The target is bifunctional adenosylcobinamide kinase/adenosylcobinamide-phosphate guanylyltransferase from Metabacillus fastidiosus.

Target sequence: MHFVCGGAFQGKKKWVKSFYKLDDEQCRCFNGYSELVFPDLSSCNGIVIIEGIEMMIQSFGSVNARQEFRSILEQWMDWILSSVQNKLIIIGCEIGMGIVPLEKENRVWRDIVGWCYQDIAARASRVDKVWCGLAERLK

Starting antibody Fv, numbered sequentially along each chain: VH: EVQLVQSGAEVKKPGASVKVSCKASGYTLIFYWTHWVRQAPGQGLEWIGGILALVDKTVYRRKFQGRVTMTADTSTSTVYMELSSLRSEDTAVYYCARLHKATGLNVWGQGTLVTVSS VL: DVQVTQSPSSLSASVGDRVTITCRSSQSLLTLYKRNPLSWYLHKPGKAPQLLIYEASNRASGVPDRFSGSGSGTDFTLTISSLQPEDFATYYCMQYYGFPLTFGQGTKVEIK

Predicted structure:
């Protein structure tokens, strides 16, 4: 599992596609800004890119959100292990770094996203941070 | 306090356009889908489309594709829906609503009556 | 596209009656995290729709205990345990599993 993080509009997906030398036909992409729910990967084969994971995490309430997300990660890790061809790349936006005033509801969401990012990073074999189209490998 | 406040009623002739505003307060607009739902007289609720301003993404019901445009002004926390080539069957009350992925359409505007008549 | 179908289209009832409305989805709405993104709304003429139930079974804030939701997968139910005068309205289910968002056709609850 490869986790790619960075600020909004930093070119994370473009960097991923360049890094893996992919075109749109060589991978299945899920976008948290388009998808209302977490994708079931059981019908997928090969390379899967999940972008906008922070928006998918919004599907949880505040109670048990981290544990619910861990359950999703376990199902996705099982999918990765089901075939040598399966590869998962998760792209997340860093949303906790802004100075914009936040309502309590948005602050709770940003805290949950931060915790979920720690859980992704702990399970990932590789972590990169992308800034202005340039990546720094963190793991 | 989370709320959505819409612009006032409109009377339009067939073939014209209407632009309805929806001002959000009490939350950060760009992190949530804002959707538009209408009810024509004697009809049920009908989803028109939505906008997610953070990534400038819109989704429209197929029947409205080509006639509807949704935009956002993040500086005023306002979403707009413009419906063009109006017909008499477009006479309806138009609602904006915030989608929270956990709870559905949990905040609604008060509604805007649009009347299309000759 | 996911379709949701309500039954009945209308009903007549008296104050104090138990009312049951059903909503059937064309595909399972059960997510990987064991939630069902299906919501129920109350709508009265001249007023905005009001969220009653979310995720099939959770009451929204301020909604009276007489409203309850149940079901999972494809079959969902809204129950009003003891109908009150303010409950005469049209009720809608909506799925928010995926786009397009789709409403049921509505169930009009009328005074007998």
């Amino acid at each position: 599992m490869h986790f790619v993080c960075g600020g909004a509009f930093q070119g994370k997906k473009k960097w991923v596609k360049s890094f893996y030398k992919l075109d749109d036909e060589q991978c299945r992409c899920f976008n948290g800004y388009s998808e209302l729910v977490f994708p079931d990967l059981s019908s997928c084969n090969g390379i899967v890119i999940i972008e906008g994971i922070e928006m998918m995490i919004q599907s949880f309430g505040s109670v048990n959100a981290r544990q619910e997300f861990r359950s999703i990660l376990e199902q996705w890790m099982d999918w990765i292990l089901s075939s040598v061809q399966n590869k998962l790349i998760i792209i997340g936006c860093e949303i906790g770094m802004g100075i914009v005033p936040l309502e309590k509801e948005n602050r709770v969401w940003r805290d949950i996203v931060g915790w979920c990012y720690q859980d992704i990073a702990a399970r990932a074999s590789r972590v990169d941070k992308v800034w202005c189209g340039l990546a720094e490998r963190l793991k | 306090e989370v709320q959505l406040v819409q612009s006032g009623a409109e009377v339009k002739k067939p073939g014209a356009s209407v632009k309805v505003s929806c001002k959000a307060s009490g939350y950060t607009l760009i992190f949530y889908w804002t959707h538009w739902v209408r009810q024509a007289p004697g009809q049920g609720l009908e989803w028109i489309g939505g906008i997610l301003a953070l990534v400038d993404k819109t989704v429209y019901r197929r029947k409205f594709q080509g006639r509807v445009t949704m935009t956002a002004d993040t500086s005023t926390s306002t979403v707009y829906m413009e419906l063009s080539s109006l017909r008499s069957e477009d006479t309806a009350v138009y609602y904006c609503a915030r989608l929270h992925k956990a709870t559905g359409l949990n905040v609604w505007g008060q509604g805007t009556l649009v009347t299309v008549s000759s | 596209d996911v379709q949701v179908t309500q039954s009945p289209s209308s009903l007549s009832a008296s104050v104090g009656d138990r009312v049951t409305i059903t909503c059937r989805s064309s595909q399972s709405l059960l997510t990987l995290y064991k939630r069902n993104p299906l919501s129920w709304y109350l709508h009265k003429p001249g007023k905005a729709p009001q969220l009653l139930i979310y995720e099939a079974s959770n009451r929204a804030s301020g909604v009276p205990d007489r409203f309850s939701g149940s079901g999972s997968g494809t079959d969902f139910t809204l129950t009003i345990s003891s109908l009150q005068p303010e409950d005469f309205a049209t009720y809608y289910c909506m799925q928010y599993y995926g786009f397009p968002l789709t409403f049921g056709q509505g169930t009009k609850v009328e005074i007998k």

Every structure and binding outcome here is computed rather than measured.

## Heavy Y32V

Is heavy Y32V expected to increase affinity for the target? No; little change is expected, and the starting sequence remains the working design.

The tyrosine rests against target Q58 and hydrogen-bonds to target N106, whereas the shorter valine only grazes them. Heavy T28 trades its hydrogen bonds to target E103 and N106 for one to the backbone of target L102, and heavy T28 and F31 both meet target P101. These adjustments may offset the loss.

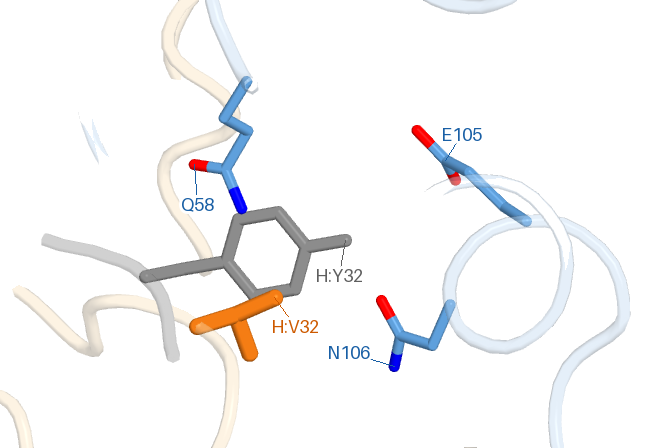
Heavy Y32V, with the old side chain in gray, the new one in orange, and target Q58, E105 and N106 in blue. Dashes in these pictures mark polar contacts in a single prediction; only those that persist from model to model count as bonds in the text.

## Heavy W33I

Would dropping heavy W33I from the panel mean missing a better binder? No, drop it; predicted binding declines sharply.

The tryptophan only brushes target Y33 and L36, and the variant cannot be placed reliably on the target, so contacts do not explain the decline. The large ring may support the shape of the antibody's binding loops.

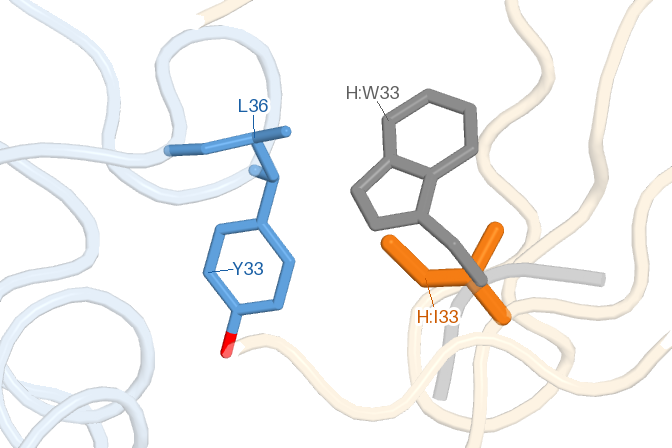
Heavy W33I beside target Y33 and L36.

## Light L32I

Should light L32I go into the affinity-maturation round? Yes; it is predicted to boost binding and joins the working design.

Leucine lies against target D40 and Q75. Isoleucine keeps the D40 contact, reaches target I72 and hydrogen-bonds through its own backbone to Q75. Branching closer to the backbone may seat this equally sized side chain better against the target helix.

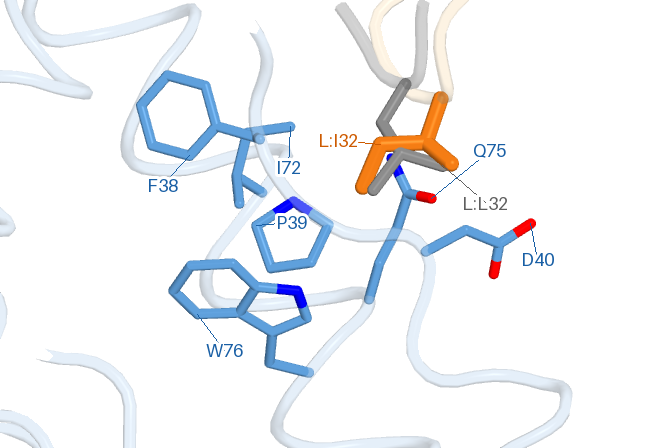
Light L32I among target F38, D40, I72, Q75 and W76.

## Heavy K101R

Which direction does affinity move with heavy K101R? Upward, by prediction, so the mutation is carried forward.

Both residues hydrogen-bond to the backbone of target G32, E35 and M55 and lie against target L36 and S59. Arginine adds packing with target M55 and Q58, while heavy L99 gains contact with target L36. Its broad, flat guanidinium group probably fills the site more snugly than lysine's amine.

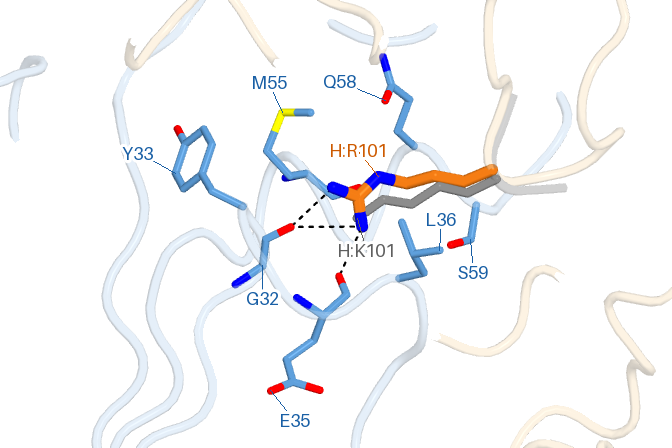
Heavy K101R with target G32, E35, L36, M55, Q58 and S59.

## Light I32L

Could light I32L weaken the interaction? Yes, a weaker interaction is predicted, and the working design keeps isoleucine.

Returning to leucine preserves contact with target D40 but gives up target I72 and the hydrogen bond to target Q75. This reversal supports the idea that side-chain shape matters here.

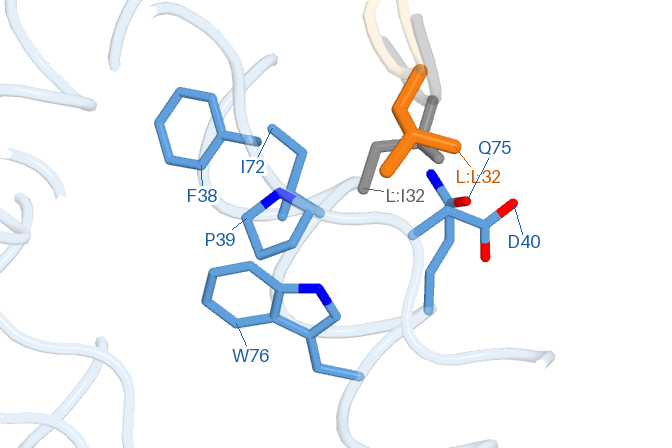
Light I32L near target D40, I72 and Q75.

## Heavy R101F

Does the heavy R101F variant weaken or strengthen the association? It greatly weakens the modelled association and is set aside.

Phenylalanine still meets target L36, M55, Q58 and S59, and its backbone hydrogen-bonds to Q58. Its ring cannot supply arginine's bonds to the backbone of target G32, E35 and M55. Either that loss or the ring's rigid bulk could be responsible; this variant alone cannot separate them.

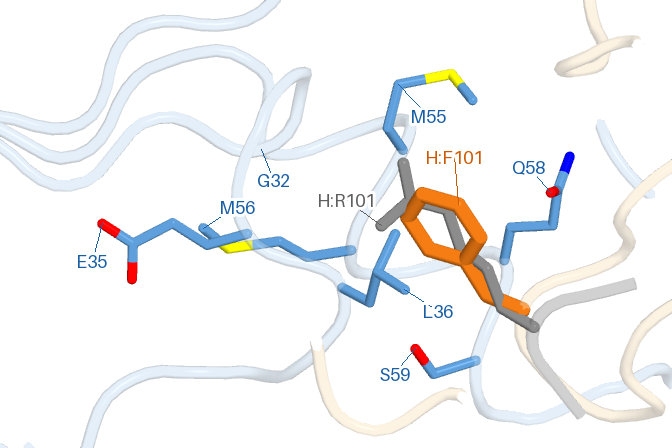
Heavy R101F amid target G32, E35, L36, M55 and Q58.

## Heavy R101L

Is heavy R101L expected to increase affinity? No; about the same affinity is expected, so arginine stays.

Leucine also forfeits arginine's hydrogen bonds, while nestling against target L36, M55 and Q58 and bonding through its backbone to Q58. The lost bonds therefore seem replaceable. Phenylalanine makes similar contacts yet fares far worse, which suggests that its size or shape is the difficulty.

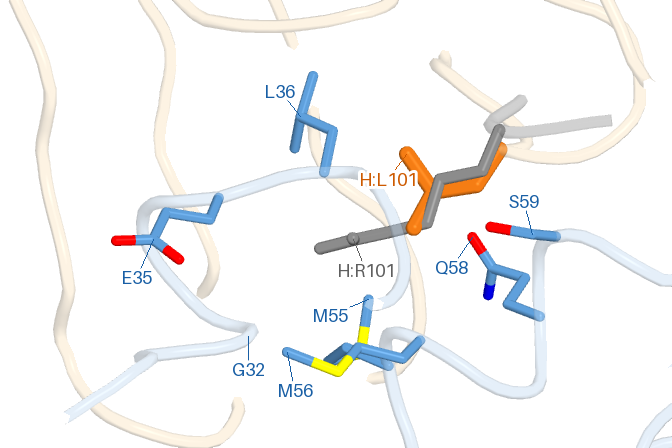
Heavy R101L with target L36, M55, Q58 and S59.

## Heavy A102S with light Y33K, R35M and P37W

Would discarding the variant with heavy A102S and light Y33K, R35M and P37W mean overlooking a better binder? No, discard it; computed binding falls steeply.

Light K33 forms a salt bridge with target E68 and holds on to target F60, but loses the tyrosine's packing with target F38, S59 and I72. Light M35 lacks arginine's salt bridge to E68 and hydrogen bond to the S59 backbone. Light W37 reaches target L36 and S59, while heavy S102 makes no lasting contact.

The antibody also shifts, and heavy F31 and Y32 lose interactions with target Q58. Replacing a proline with bulky tryptophan could contribute, but no single mutation can be blamed.

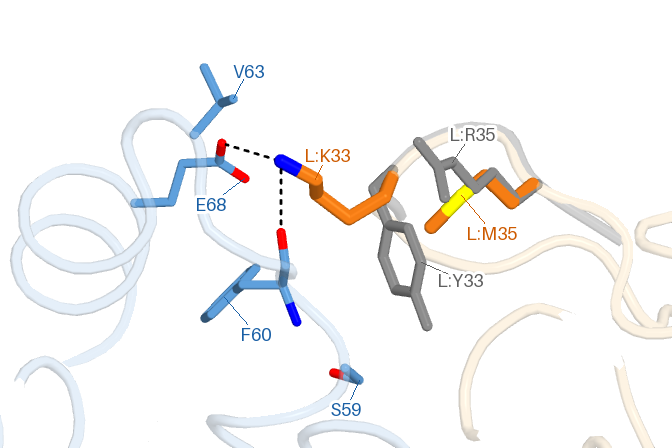
Light Y33K and R35M near target S59, F60, V63 and E68, with the old binder overlaid on the new pose.

## Light Y97W

Does light Y97W belong in the affinity-maturation round? No; it is predicted to undermine binding, so tyrosine remains.

Both rings rest on target V37, and light F99 gains contact with target S34. The contacts leave the decline unexplained, though the larger indole may fit less comfortably.

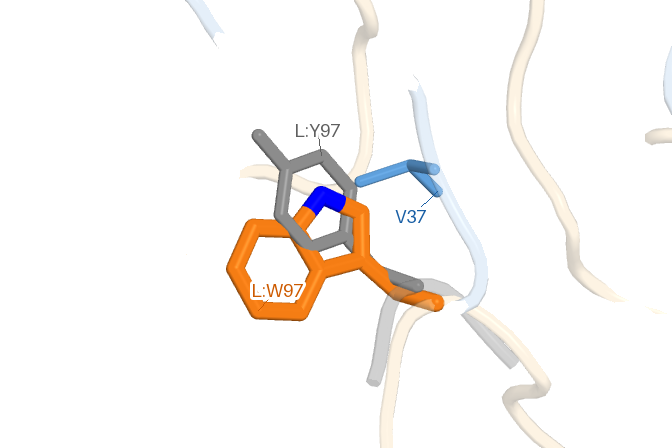
Light Y97W beside target V37.

## Heavy G26D, Y27H and R101L with light R35E

Which way does affinity move with heavy G26D, Y27H and R101L plus light R35E? Far downward in the prediction, leaving the working design unchanged.

Beforehand, heavy Y27 lies against target E103, heavy G26 grazes it, and light R35 pairs with target E68. The variant yields no trustworthy bound structure. Its new acidic side chains might repel those glutamates, though neither is tested separately. Heavy R101L alone makes little difference, pointing to the other mutations or their combination.

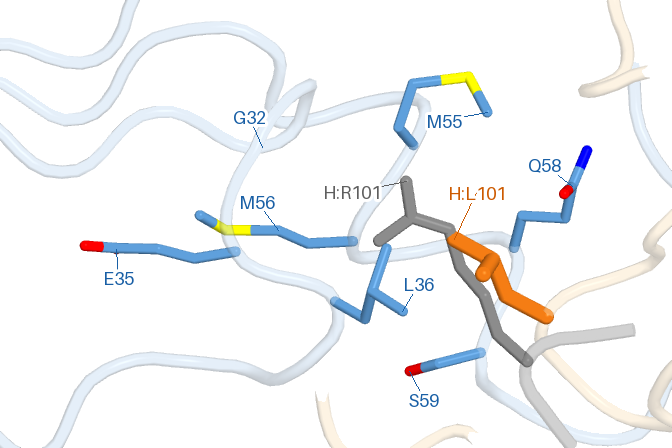
Heavy R101L with target G32, E35, L36, M55 and Q58.

## Heavy F31Y and R101K with light Y33F and P37R

Could heavy F31Y and R101K with light Y33F and P37R weaken the interaction? Yes, a large weakening is expected, and the variant is left behind.

Heavy K101 now engages only target Q58, abandoning arginine's network around target G32, E35 and M55. Heavy Y31 bonds to the backbone of target I99 but loses the bond to Q58. Light F33 loses target I72, light R37 merely skims target S59, and light I32 no longer bonds to target Q75. Since lysine makes the backbone network in the starting design, the combination probably disturbs its placement.

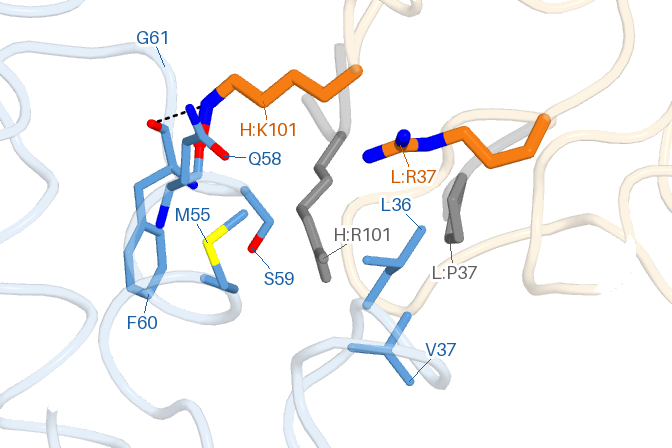
Heavy R101K and light P37R among target L36, V37, M55, Q58 and S59.

## Heavy T28I, F31Y and A102G with light Y33N

Do heavy T28I, F31Y and A102G with light Y33N weaken or strengthen the association? They are predicted to strengthen it, and all enter the working design.

Heavy I28 settles against target E103 and N106, which threonine only brushes in the preceding design. Heavy Y31 preserves phenylalanine's contacts with target Q58 and W109, and heavy G102, like alanine, hardly meets the target. Light N33 gives up aromatic packing with target F38 and F60 but keeps target I72, and its amide hydrogen-bonds to target E68.

Heavy W33 also gains a hydrogen bond to the backbone of target Y33. Added packing and polar pairing may both help, but the credit belongs to the set.

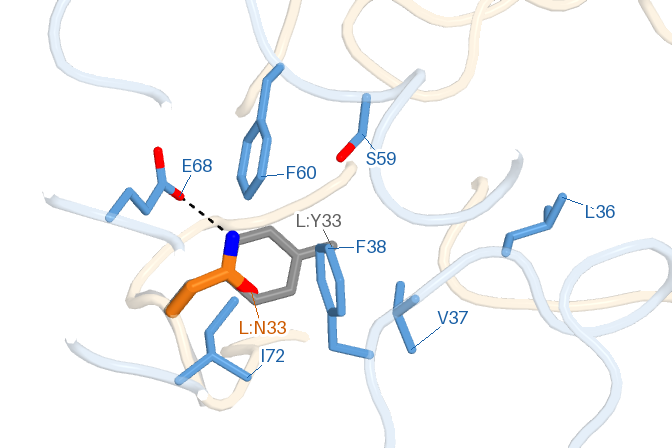
Light Y33N with target F38, S59, F60, E68 and I72.

## Heavy I28T, R101L and L105F with light I32L

Are heavy I28T, R101L and L105F with light I32L expected to increase affinity? No; a decrease is expected, so none is kept.

Heavy T28 loses isoleucine's packing with target E103 and N106. Heavy L101 exchanges arginine's hydrogen bonds for a backbone bond to target Q58, and neither residue at heavy 105 steadily touches the target. Light L32 retains target D40 and Q75 but loses target F38, P39, I72 and W76. That reversion is unfavorable alone in an earlier variant and plausibly contributes here.

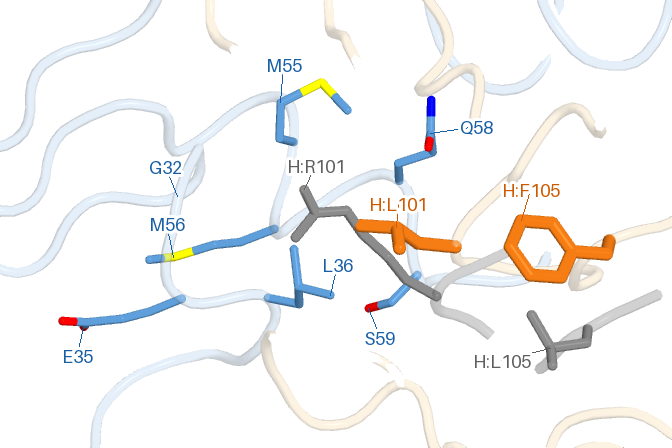
Heavy R101L and L105F with target L36, M55, Q58 and S59.

## Heavy R101G

Would leaving heavy R101G off the panel cost us a better binder? No, leave it off; predicted binding declines.

Without a side chain, glycine loses arginine's hydrogen bonds and packing and only skims target Q58 and S59. Heavy W33 also loses its bond to target Y33. An underfilled site seems costly, though perhaps less so than an ill-fitting ring; the two variants have different backgrounds.

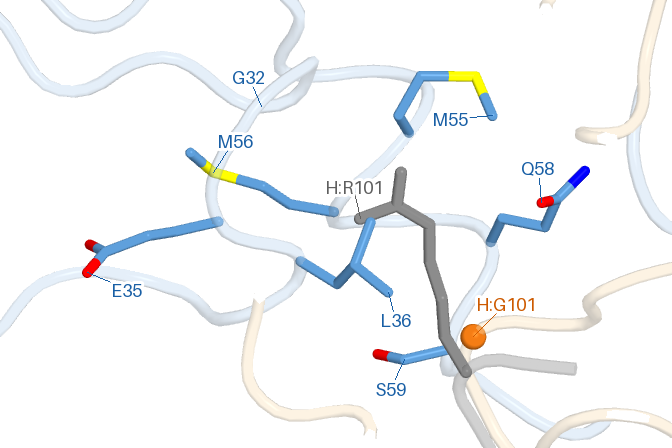
Heavy R101G near target G32, E35, L36, M55, Q58 and S59.

## What the predictions favor

The best design carries heavy T28I, F31Y, K101R and A102G with light L32I and Y33N. It is predicted to bind far better than the start, with a confidently modelled interface.

Final sequence: VH: EVQLVQSGAEVKKPGASVKVSCKASGYILIYYWTHWVRQAPGQGLEWIGGILALVDKTVYRRKFQGRVTMTADTSTSTVYMELSSLRSEDTAVYYCARLHRGTGLNVWGQGTLVTVSS VL: DVQVTQSPSSLSASVGDRVTITCRSSQSLLTINKRNPLSWYLHKPGKAPQLLIYEASNRASGVPDRFSGSGSGTDFTLTISSLQPEDFATYYCMQYYGFPLTFGQGTKVEIK

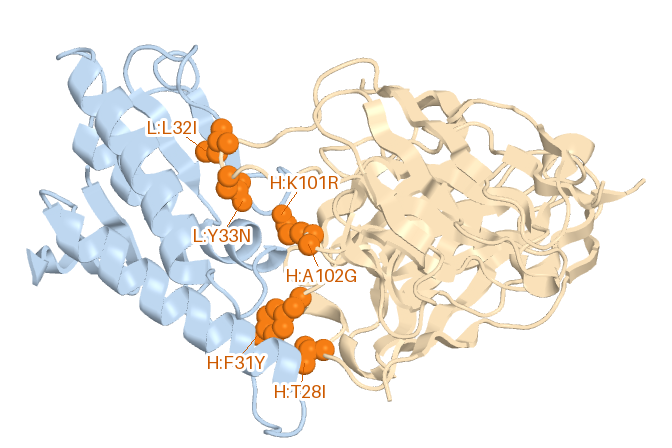
The final complex, with the target in pale blue, the binder in pale orange and side chains that differ from the start as orange spheres.

The predictions favor arginine at heavy 101, where it combines hydrogen bonds to the target backbone with packing against target L36 and M55; leucine does about as well when tested alone. At light 32 they favor isoleucine over leucine, fitted against target D40, I72 and their neighbors. They also favor retaining tryptophan at heavy 33 and tyrosine at light 97, while heavy 32 tolerates valine.

The target's glutamates take complementary partners in the final model: light N33 and R35 at target E68, and heavy R98 at target E105. Hydrophobic heavy L52, L54 and V55 cover target Y33, while heavy I28 and Y31 lie against target N106 and W109, respectively. None of these binder positions is tested alone.

The predictions disfavor phenylalanine or glycine at heavy 101, isoleucine at heavy 33 and tryptophan at light 97. More tentatively, since the evidence comes from combined mutations, they discourage replacing light P37 with a bulky residue or placing acidic side chains opposite target E68 and E103.